The target is a putative pre-16S rRNA nuclease from Gammaproteobacteria.

Target sequence: MNNYFLLGIDYGQKKSGLAIGQSITKSCRPLKIIYNNLLDEIEATVLEWDIKIIIIGYPEYKKEGKIQKKIKLLSEEIKTRINNQIKIILHNEALTSEMAKSKFKEMRNKGLTKKKLSDYDDISASIILQSWVNENIID

Starting minibinder: DRERRRRRYRRRIEEQKEALKQLKEQLEELQKELESGGGDSEKIEKKIKEVIEKMKVLKKQIEKLKKKL

Co-folded model of the target and the binder:
């Protein structure tokens, strides 16, 4: 039984969300929204938490589009710049946007966040990460 | 640089202490459920053992990080 940290990423062209999780509790939380220098911020986060696994949300469509190519490029850039051996997993996120909106509204209703509705990328990253952790980390 | 490394280790320790607190709360709820007799006692006891083992792992990791400060 091992405890390690995981990083969740909701990639976007204008902004991206980061989330962090722990394998032993399967608990995931939003970390931050990145507007600039995404690769630098990922590198800093990997070092800060000694991240073992990175989960990147990946929209699965029949035909590979522009966003999917950018996500694959990001994955290669992480391996090249940070750690060739880091485990990077592209995880399907067909319903993440609606789940993120619902979760954000719930948090605002409970007074747990003062964020604007447009600032849910880190919550979306947390949902992506939580989905993968629930399906793949065995107790 | 050593101070940045120490700050990272302290942050990891605090995160793992919070995880340990979550596990302690989970353990207390499982013990109450077992005492009430309202569920599958064998399943509850198995879960209690799992939580205790997770707490031991976290305690060891916290101590290992503290030695690196």
């Amino acid at each position: 039984m091992n405890n390690y940290f995981l990083l969740g990423i909701d990639y976007g062209q204008k902004k991206s969300g980061l989330a962090i999780g722990q394998s032993i509790t399967k608990s995931c939380r939003p970390l931050k929204i990145i507007y600039n220098n995404l690769l630098d911020e990922i590198e800093a986060t990997v070092l800060e938490w000694d991240i073992k696994i990175i989960i990147i949300g990946y929209p699965e469509y029949k035909k590979e589009g522009k966003i999917q190519k950018k996500i694959k490029l990001l994955s290669e850039e992480i391996k090249t710049r940070i750690n060739n051996q880091i485990k990077i997993i592209l995880h399907n996120e067909a319903l993440t946007s609606e789940m993120a909106k619902s979760k954000f509204k719930e948090m605002r209703n409970k007074g747990l966040t003062k964020k604007k509705l447009s600032d849910y990328d880190d919550i979306s990253a947390s949902i992506i990460l939580q989905s993968w952790v629930n399906e793949n980390i065995i107790d | 640089d050593r101070e940045r490394r120490r700050r990272r280790y302290r942050r990891r320790i605090e995160e793992q202490k919070e995880a340990l607190k979550q596990l302690k709360e989970q353990l207390e709820e499982l013990q109450k459920e077992l005492e009430s007799g309202g569920g599958d006692s064998e399943k509850i006891e198995k879960k209690i053992k799992e939580v205790i083992e997770k707490m031991k792992v976290l305690k060891k990791q916290i101590e290992k990080l503290k030695k690196k400060l």

All structures and substitution effects described here are computed predictions, not measurements.

## Leu58Met

Leu58, in the binder's second helix, rests against target Ile24. Replacing it with methionine is predicted to impair binding, so the starting design remains the template. Met58 reaches both Ile24 and Gln22 on the target, and binder Gln16 gains contacts, but binder Glu15 and Gln61 lose their hydrogen bonds to target Gln22 and Asn3, respectively. The longer side chain may cost more in disturbed neighbours than it adds in packing.

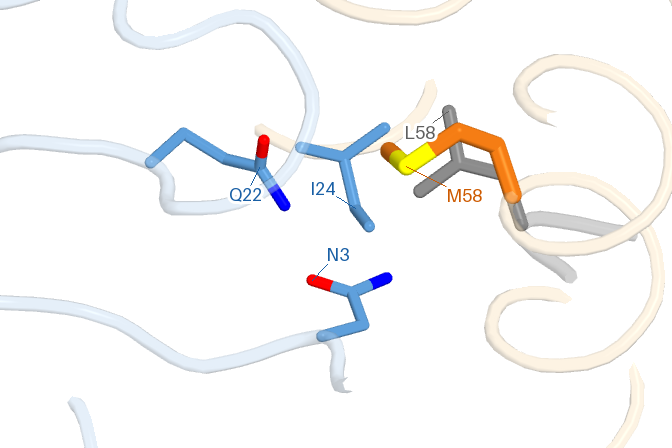
Leu58Met beside target Asn3, Gln22 and Ile24, with the old side chain in gray, the new one in orange and target residues in blue. Only one of the repeated predictions is pictured each time, with dashes for its possible hydrogen bonds; the description keeps to bonds found in a majority of the models.

## Arg5Met

Arg5, near the start of the binder's first helix, has no lasting contact with the target. The methionine variant comes out ahead in the prediction and becomes the template. Met5 stays clear of the target too, although binder Arg12 now packs against target Phe5, and binder Gln61 against target Asn3. Any benefit appears to be indirect.

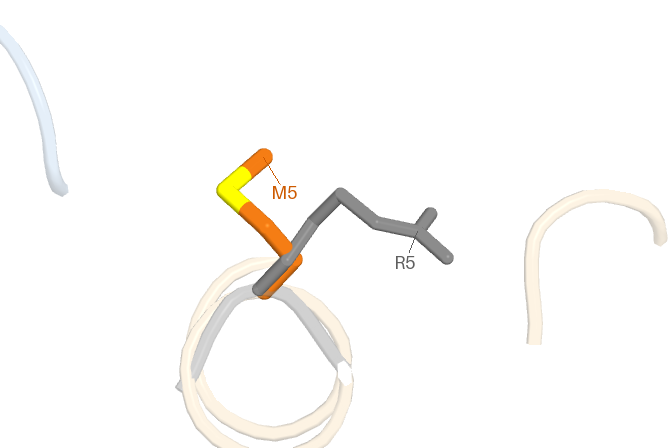
Arg5Met, with no target residue near enough to be drawn.

## Arg12Asn

In the first helix, binder Arg12 lies against target Phe5 and Trp49 and hydrogen-bonds to the backbone of Leu47 and Glu48. With asparagine here, predicted affinity is much lower. Only the Phe5 contact survives, probably because asparagine is too short to span the aromatic surface and reach the backbone carbonyls.

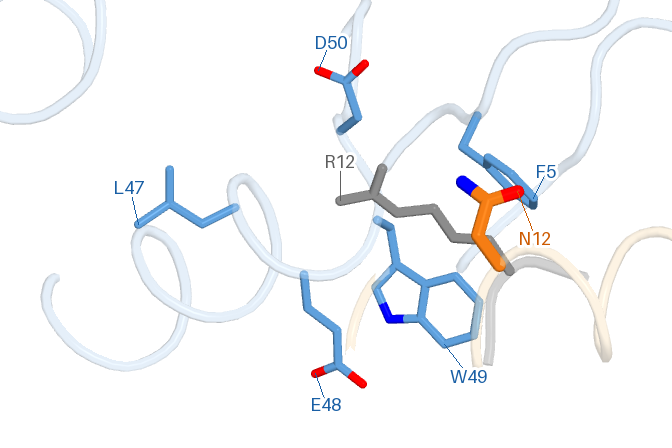
Arg12Asn with target Phe5, Leu47, Glu48, Trp49 and Asp50.

## Gln16Leu/Glu53Lys

Binder Gln16, in the first helix, grazes target Asn3, Phe5 and Gln22, while Glu53, in the second, just brushes target Met1. Changing them to leucine and lysine is predicted to be strongly deleterious. The variant has no reliable bound structure, so its contacts cannot be read, and neither substitution can be singled out.

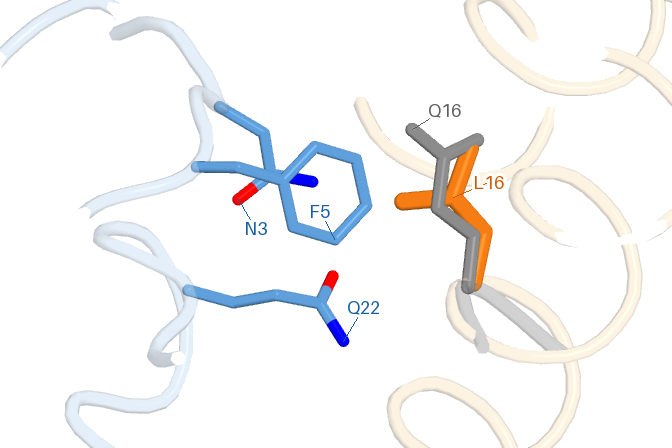
Gln16Leu in the variant overlaid on the template's pose, with target Asn3, Phe5 and Gln22.

## Arg11Tyr/Ala19Lys

Both substitutions fall in the binder's first helix. Arg11 packs against target Glu48 and Trp49 and forms a salt bridge with Glu48, whereas Ala19 only skims target Gln22 and Thr25. The pair comes out far behind in the prediction, and the binder cannot be placed with confidence. Tyrosine cannot keep the salt bridge, and lysine may crowd the space around position 19; either or both could be responsible.

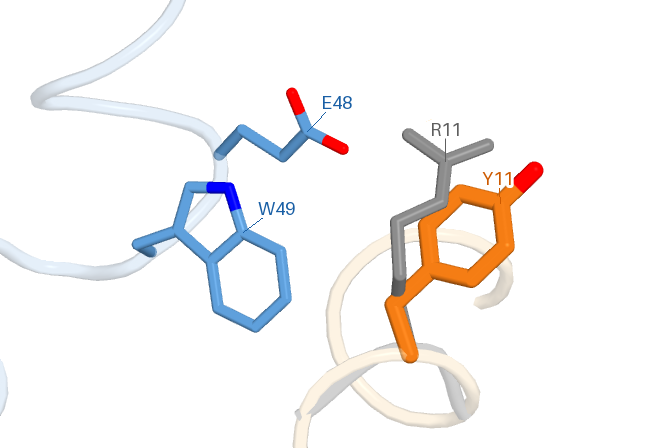
Arg11Tyr in the variant overlaid on the template's pose, with target Glu48 and Trp49.

## Gln16His

Histidine replaces binder Gln16, which sits loosely against target Asn3, Phe5 and Gln22. The substitution is predicted to be neutral, and the template is unchanged. His16 packs on target Phe5 and hydrogen-bonds to Gln22, while binder Leu58 loses touch with target Asn3. These changes may roughly cancel.

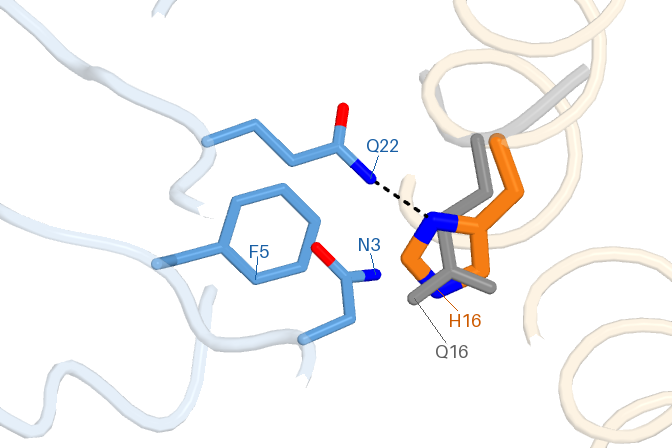
Gln16His with target Asn3, Phe5 and Gln22.

## Glu15Phe/Ala19Gly

Binder Glu15, in the first helix, contacts target Phe5 and Trp49, forms a salt bridge with Arg29 and hydrogen-bonds through its own backbone to Gln22. Binder Ala19, a turn further on, lightly touches target Gln22 and Thr25. Together, phenylalanine and glycine are predicted to improve binding, and both are carried forward.

Phe15 keeps the backbone hydrogen bond and packs against target Phe5, Ile20, Gly21, Gln22, Arg29 and Trp49, while binder Glu18 takes over the salt bridge to Arg29. Gly19 remains in marginal contact. An aromatic ring plausibly fills this largely nonpolar patch better than a carboxylate, but the variant does not separate the two substitutions.

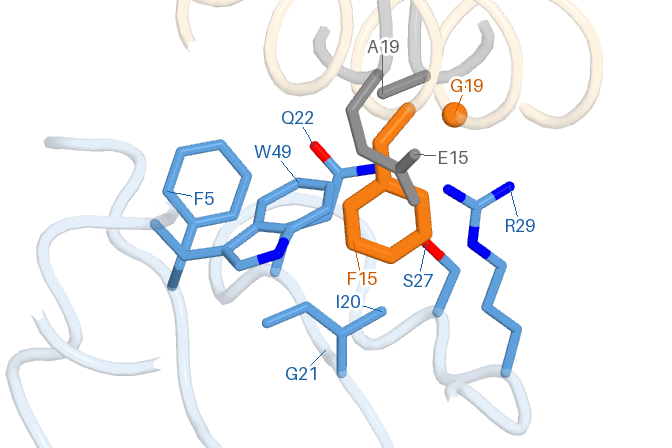
Glu15Phe/Ala19Gly with target Phe5, Ile20, Gly21, Gln22, Ser27, Arg29 and Trp49.

## Glu18Arg

This substitution reverses the charge of binder Glu18, the first-helix salt-bridge partner of target Arg29. Predicted affinity is about the same, and the template keeps glutamate. Arg18 puts a positive charge close to the target's arginine without evident cost, which suggests that the salt bridge contributes little.

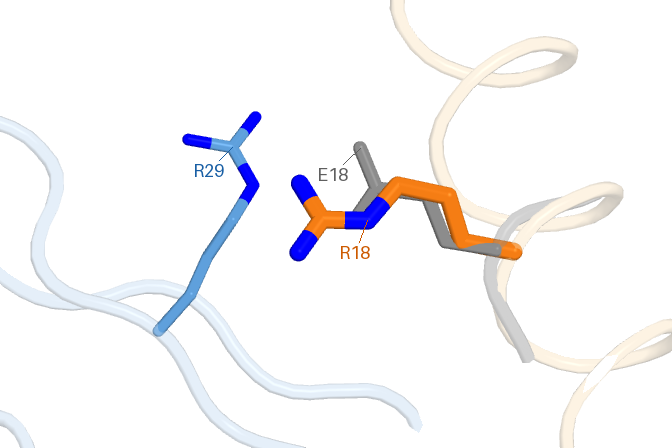
Glu18Arg with target Arg29.

## Glu53Asp

Binder Glu53 packs against target Met1 in the current template. Shortening it to aspartate makes no clear difference to the prediction and is not adopted. Asp53 hardly reaches Met1, and binder Gln61 gains a hydrogen bond to target Asn3. Close packing from position 53 seems dispensable.

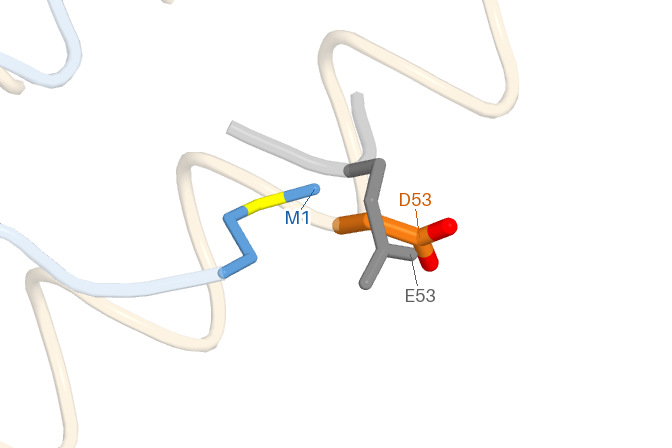
Glu53Asp with target Met1.

## Phe15Tyr

Tyrosine adds a hydroxyl to binder Phe15, whose ring sits among target Phe5, Ile20, Gly21, Gln22, Arg29 and Trp49. The variant comes out level in the prediction, so phenylalanine stays. Tyr15 preserves the packing and adds hydrogen bonds to the target backbone at Ile20, Gln22 and Ser27. These may only repay the cost of taking the hydroxyl out of water.

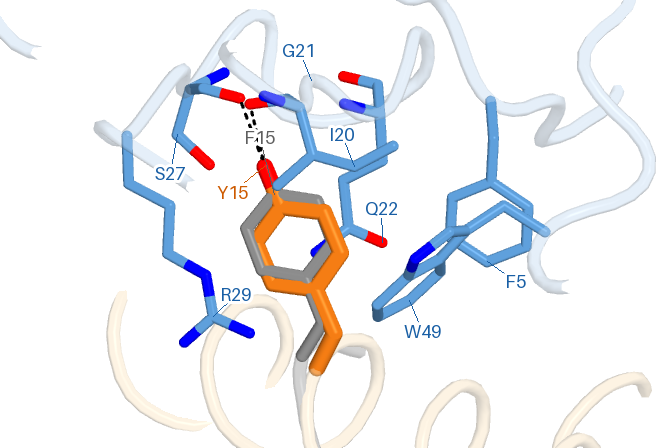
Phe15Tyr with target Phe5, Ile20, Gly21, Gln22, Ser27, Arg29 and Trp49.

## Gly19Ser

Binder Gly19 makes only glancing contact with target Gln22 and Thr25. Serine at this position is predicted to impair binding severely. Ser19 hydrogen-bonds to target Gln22 and Arg29, and binder Gln16 and Gln61 also gain hydrogen bonds. However, binder Arg8 no longer packs on target Leu47, nor Arg11 on target Glu48 and Trp49. Accommodating the hydroxyl may shift the first helix enough to loosen its N-terminal contacts.

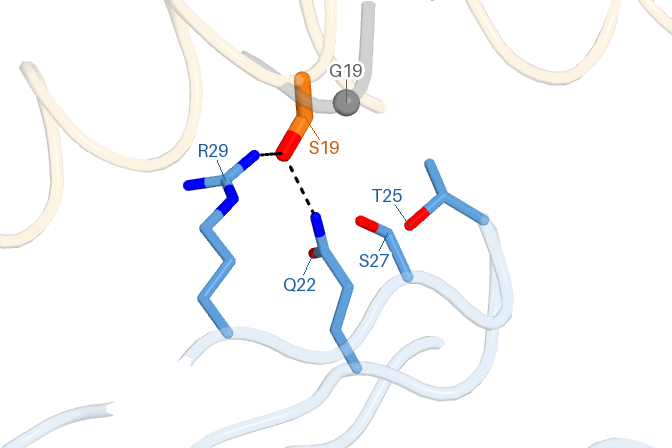
Gly19Ser with target Gln22, Thr25, Ser27 and Arg29.

## Leu23Trp

Further along the first helix, binder Leu23 leans on Thr25 in a target loop. Predicted affinity is far lower with tryptophan. Trp23 still packs against Thr25, so the contacts do not explain the drop, though the bulky ring may be hard to accommodate.

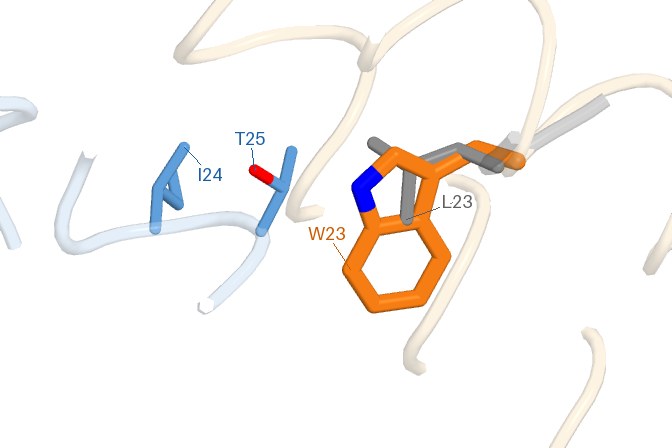
Leu23Trp with target Ile24 and Thr25.

## Arg12Glu

Glutamate replaces binder Arg12, which touches target Phe5 and Trp49 and bonds to the backbone of Leu47 and Glu48. The change is predicted to be highly deleterious. Like asparagine, Glu12 retains only the Phe5 contact, and binder Arg8 also lets go of target Leu47. Both replacements point to a need for arginine's reach and hydrogen-bond donors. Glutamate may additionally be repelled by target Glu48 and Asp50.

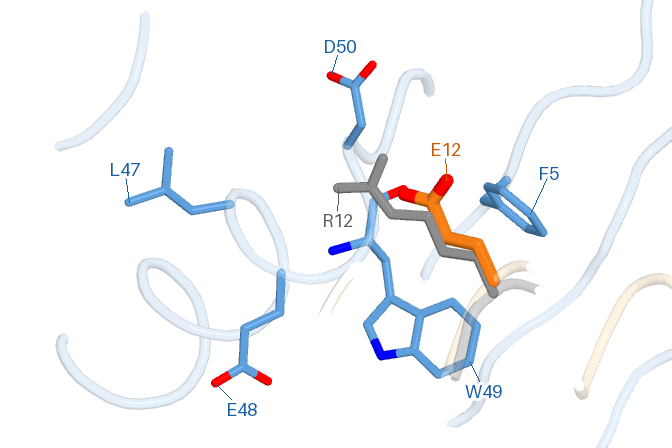
Arg12Glu with target Phe5, Leu47, Glu48, Trp49 and Asp50.

## Phe15Glu/Glu53Lys

This variant restores glutamate in place of binder Phe15, which covers the patch around target Phe5 and Trp49, and puts lysine in place of binder Glu53, which contacts target Met1. It comes out behind in the prediction. Glu15 reclaims the salt bridge with target Arg29 from binder Glu18 but gives up packing on target Ile20, Gly21 and Arg29. Lys53 still touches Met1. The lost ring is a likely cause, although the lysine, also present in an earlier variant that fell behind, may contribute.

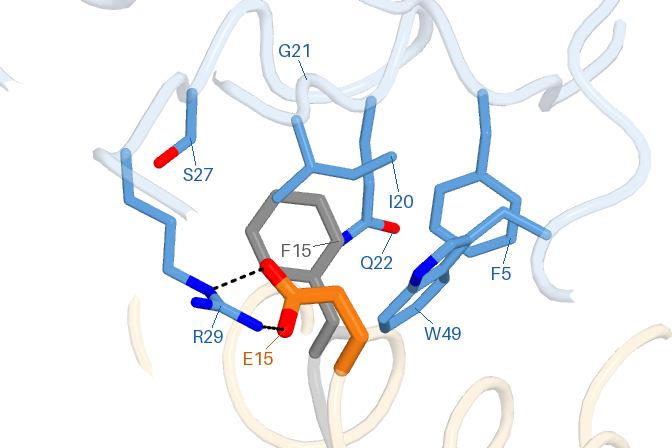
Phe15Glu with target Phe5, Ile20, Gly21, Gln22, Ser27, Arg29 and Trp49.

## Phe15His/Glu18Asp

Histidine replaces binder Phe15 in the same patch, and aspartate replaces binder Glu18, which pairs with target Arg29. The combination is predicted to impair binding greatly. His15 hydrogen-bonds to Arg29 but no longer packs on target Ile20 and Gly21, and Asp18 makes no stable contact. Since Glu18Arg gives up the salt bridge harmlessly, the smaller, more polar ring is the stronger suspect, but its effect is not isolated.

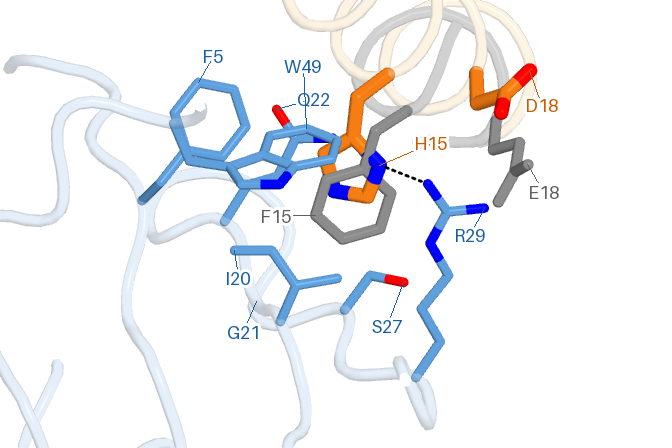
Phe15His/Glu18Asp with target Phe5, Ile20, Gly21, Gln22, Ser27, Arg29 and Trp49.

## Gln16Val

In the current template, binder Gln16 packs against target Phe5. Valine here is predicted to be beneficial and is adopted. Val16 keeps the Phe5 contact, and binder Gln61 gains a hydrogen bond to target Asn3. A compact nonpolar side chain may sit more comfortably against the aromatic ring. Hydrophobicity alone may not be enough, since leucine fares poorly, albeit alongside Glu53Lys and on an earlier template.

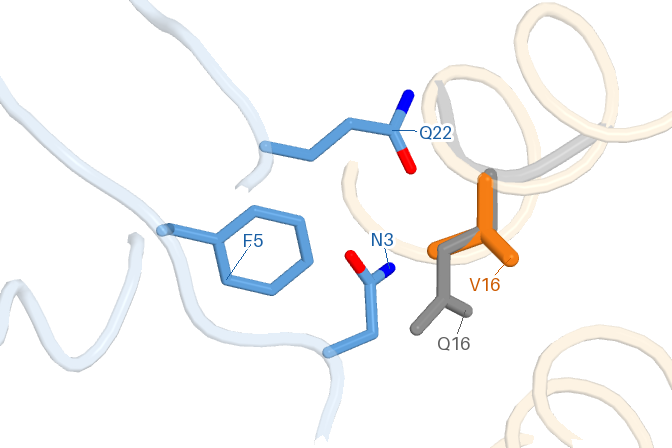
Gln16Val with target Asn3, Phe5 and Gln22.

## The resulting design

The best design carries Arg5Met/Glu15Phe/Gln16Val/Ala19Gly. Its interface is modelled with confidence, and its predicted affinity is far higher than that of the starting binder.

Final sequence: DRERMRRRYRRRIEFVKEGLKQLKEQLEELQKELESGGGDSEKIEKKIKEVIEKMKVLKKQIEKLKKKL

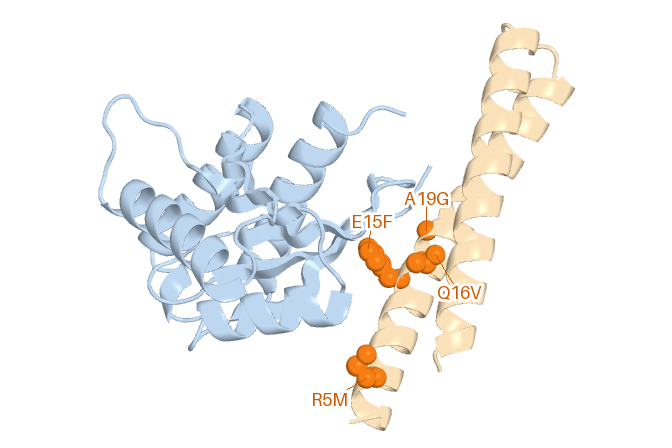
The final complex, with the target in pale blue, the binder in pale orange and the substituted side chains as orange spheres.

The predictions favor a binder whose first helix covers target Phe5 and Trp49. Binder position 12 is best left as arginine, which also reaches the target backbone at Leu47 and Glu48, with Arg8 and Arg11 supporting it alongside. Position 15 suits phenylalanine or tyrosine, extending to target Ile20 and Gly21, and position 16 suits valine. Glycine at 19 and leucine at 23 complete this face, and methionine is preferred to arginine at 5 despite making no steady contact. In the second helix, binder Lys54, Val57 and Leu58 pack around target Ile24, with Lys54 also pairing with target Asp139 and Gln61 hydrogen-bonding to target Asn3.

The predictions disfavor short or acidic side chains at binder position 12, serine at 19, tryptophan at 23 and methionine at 58. Glutamate or histidine at 15 and lysine at 53 are also suspect, though they appear only in paired substitutions. The charge at position 18 seems to matter little, and extra hydrogen bonds are not expected to make up for lost packing around target Glu48 and Trp49.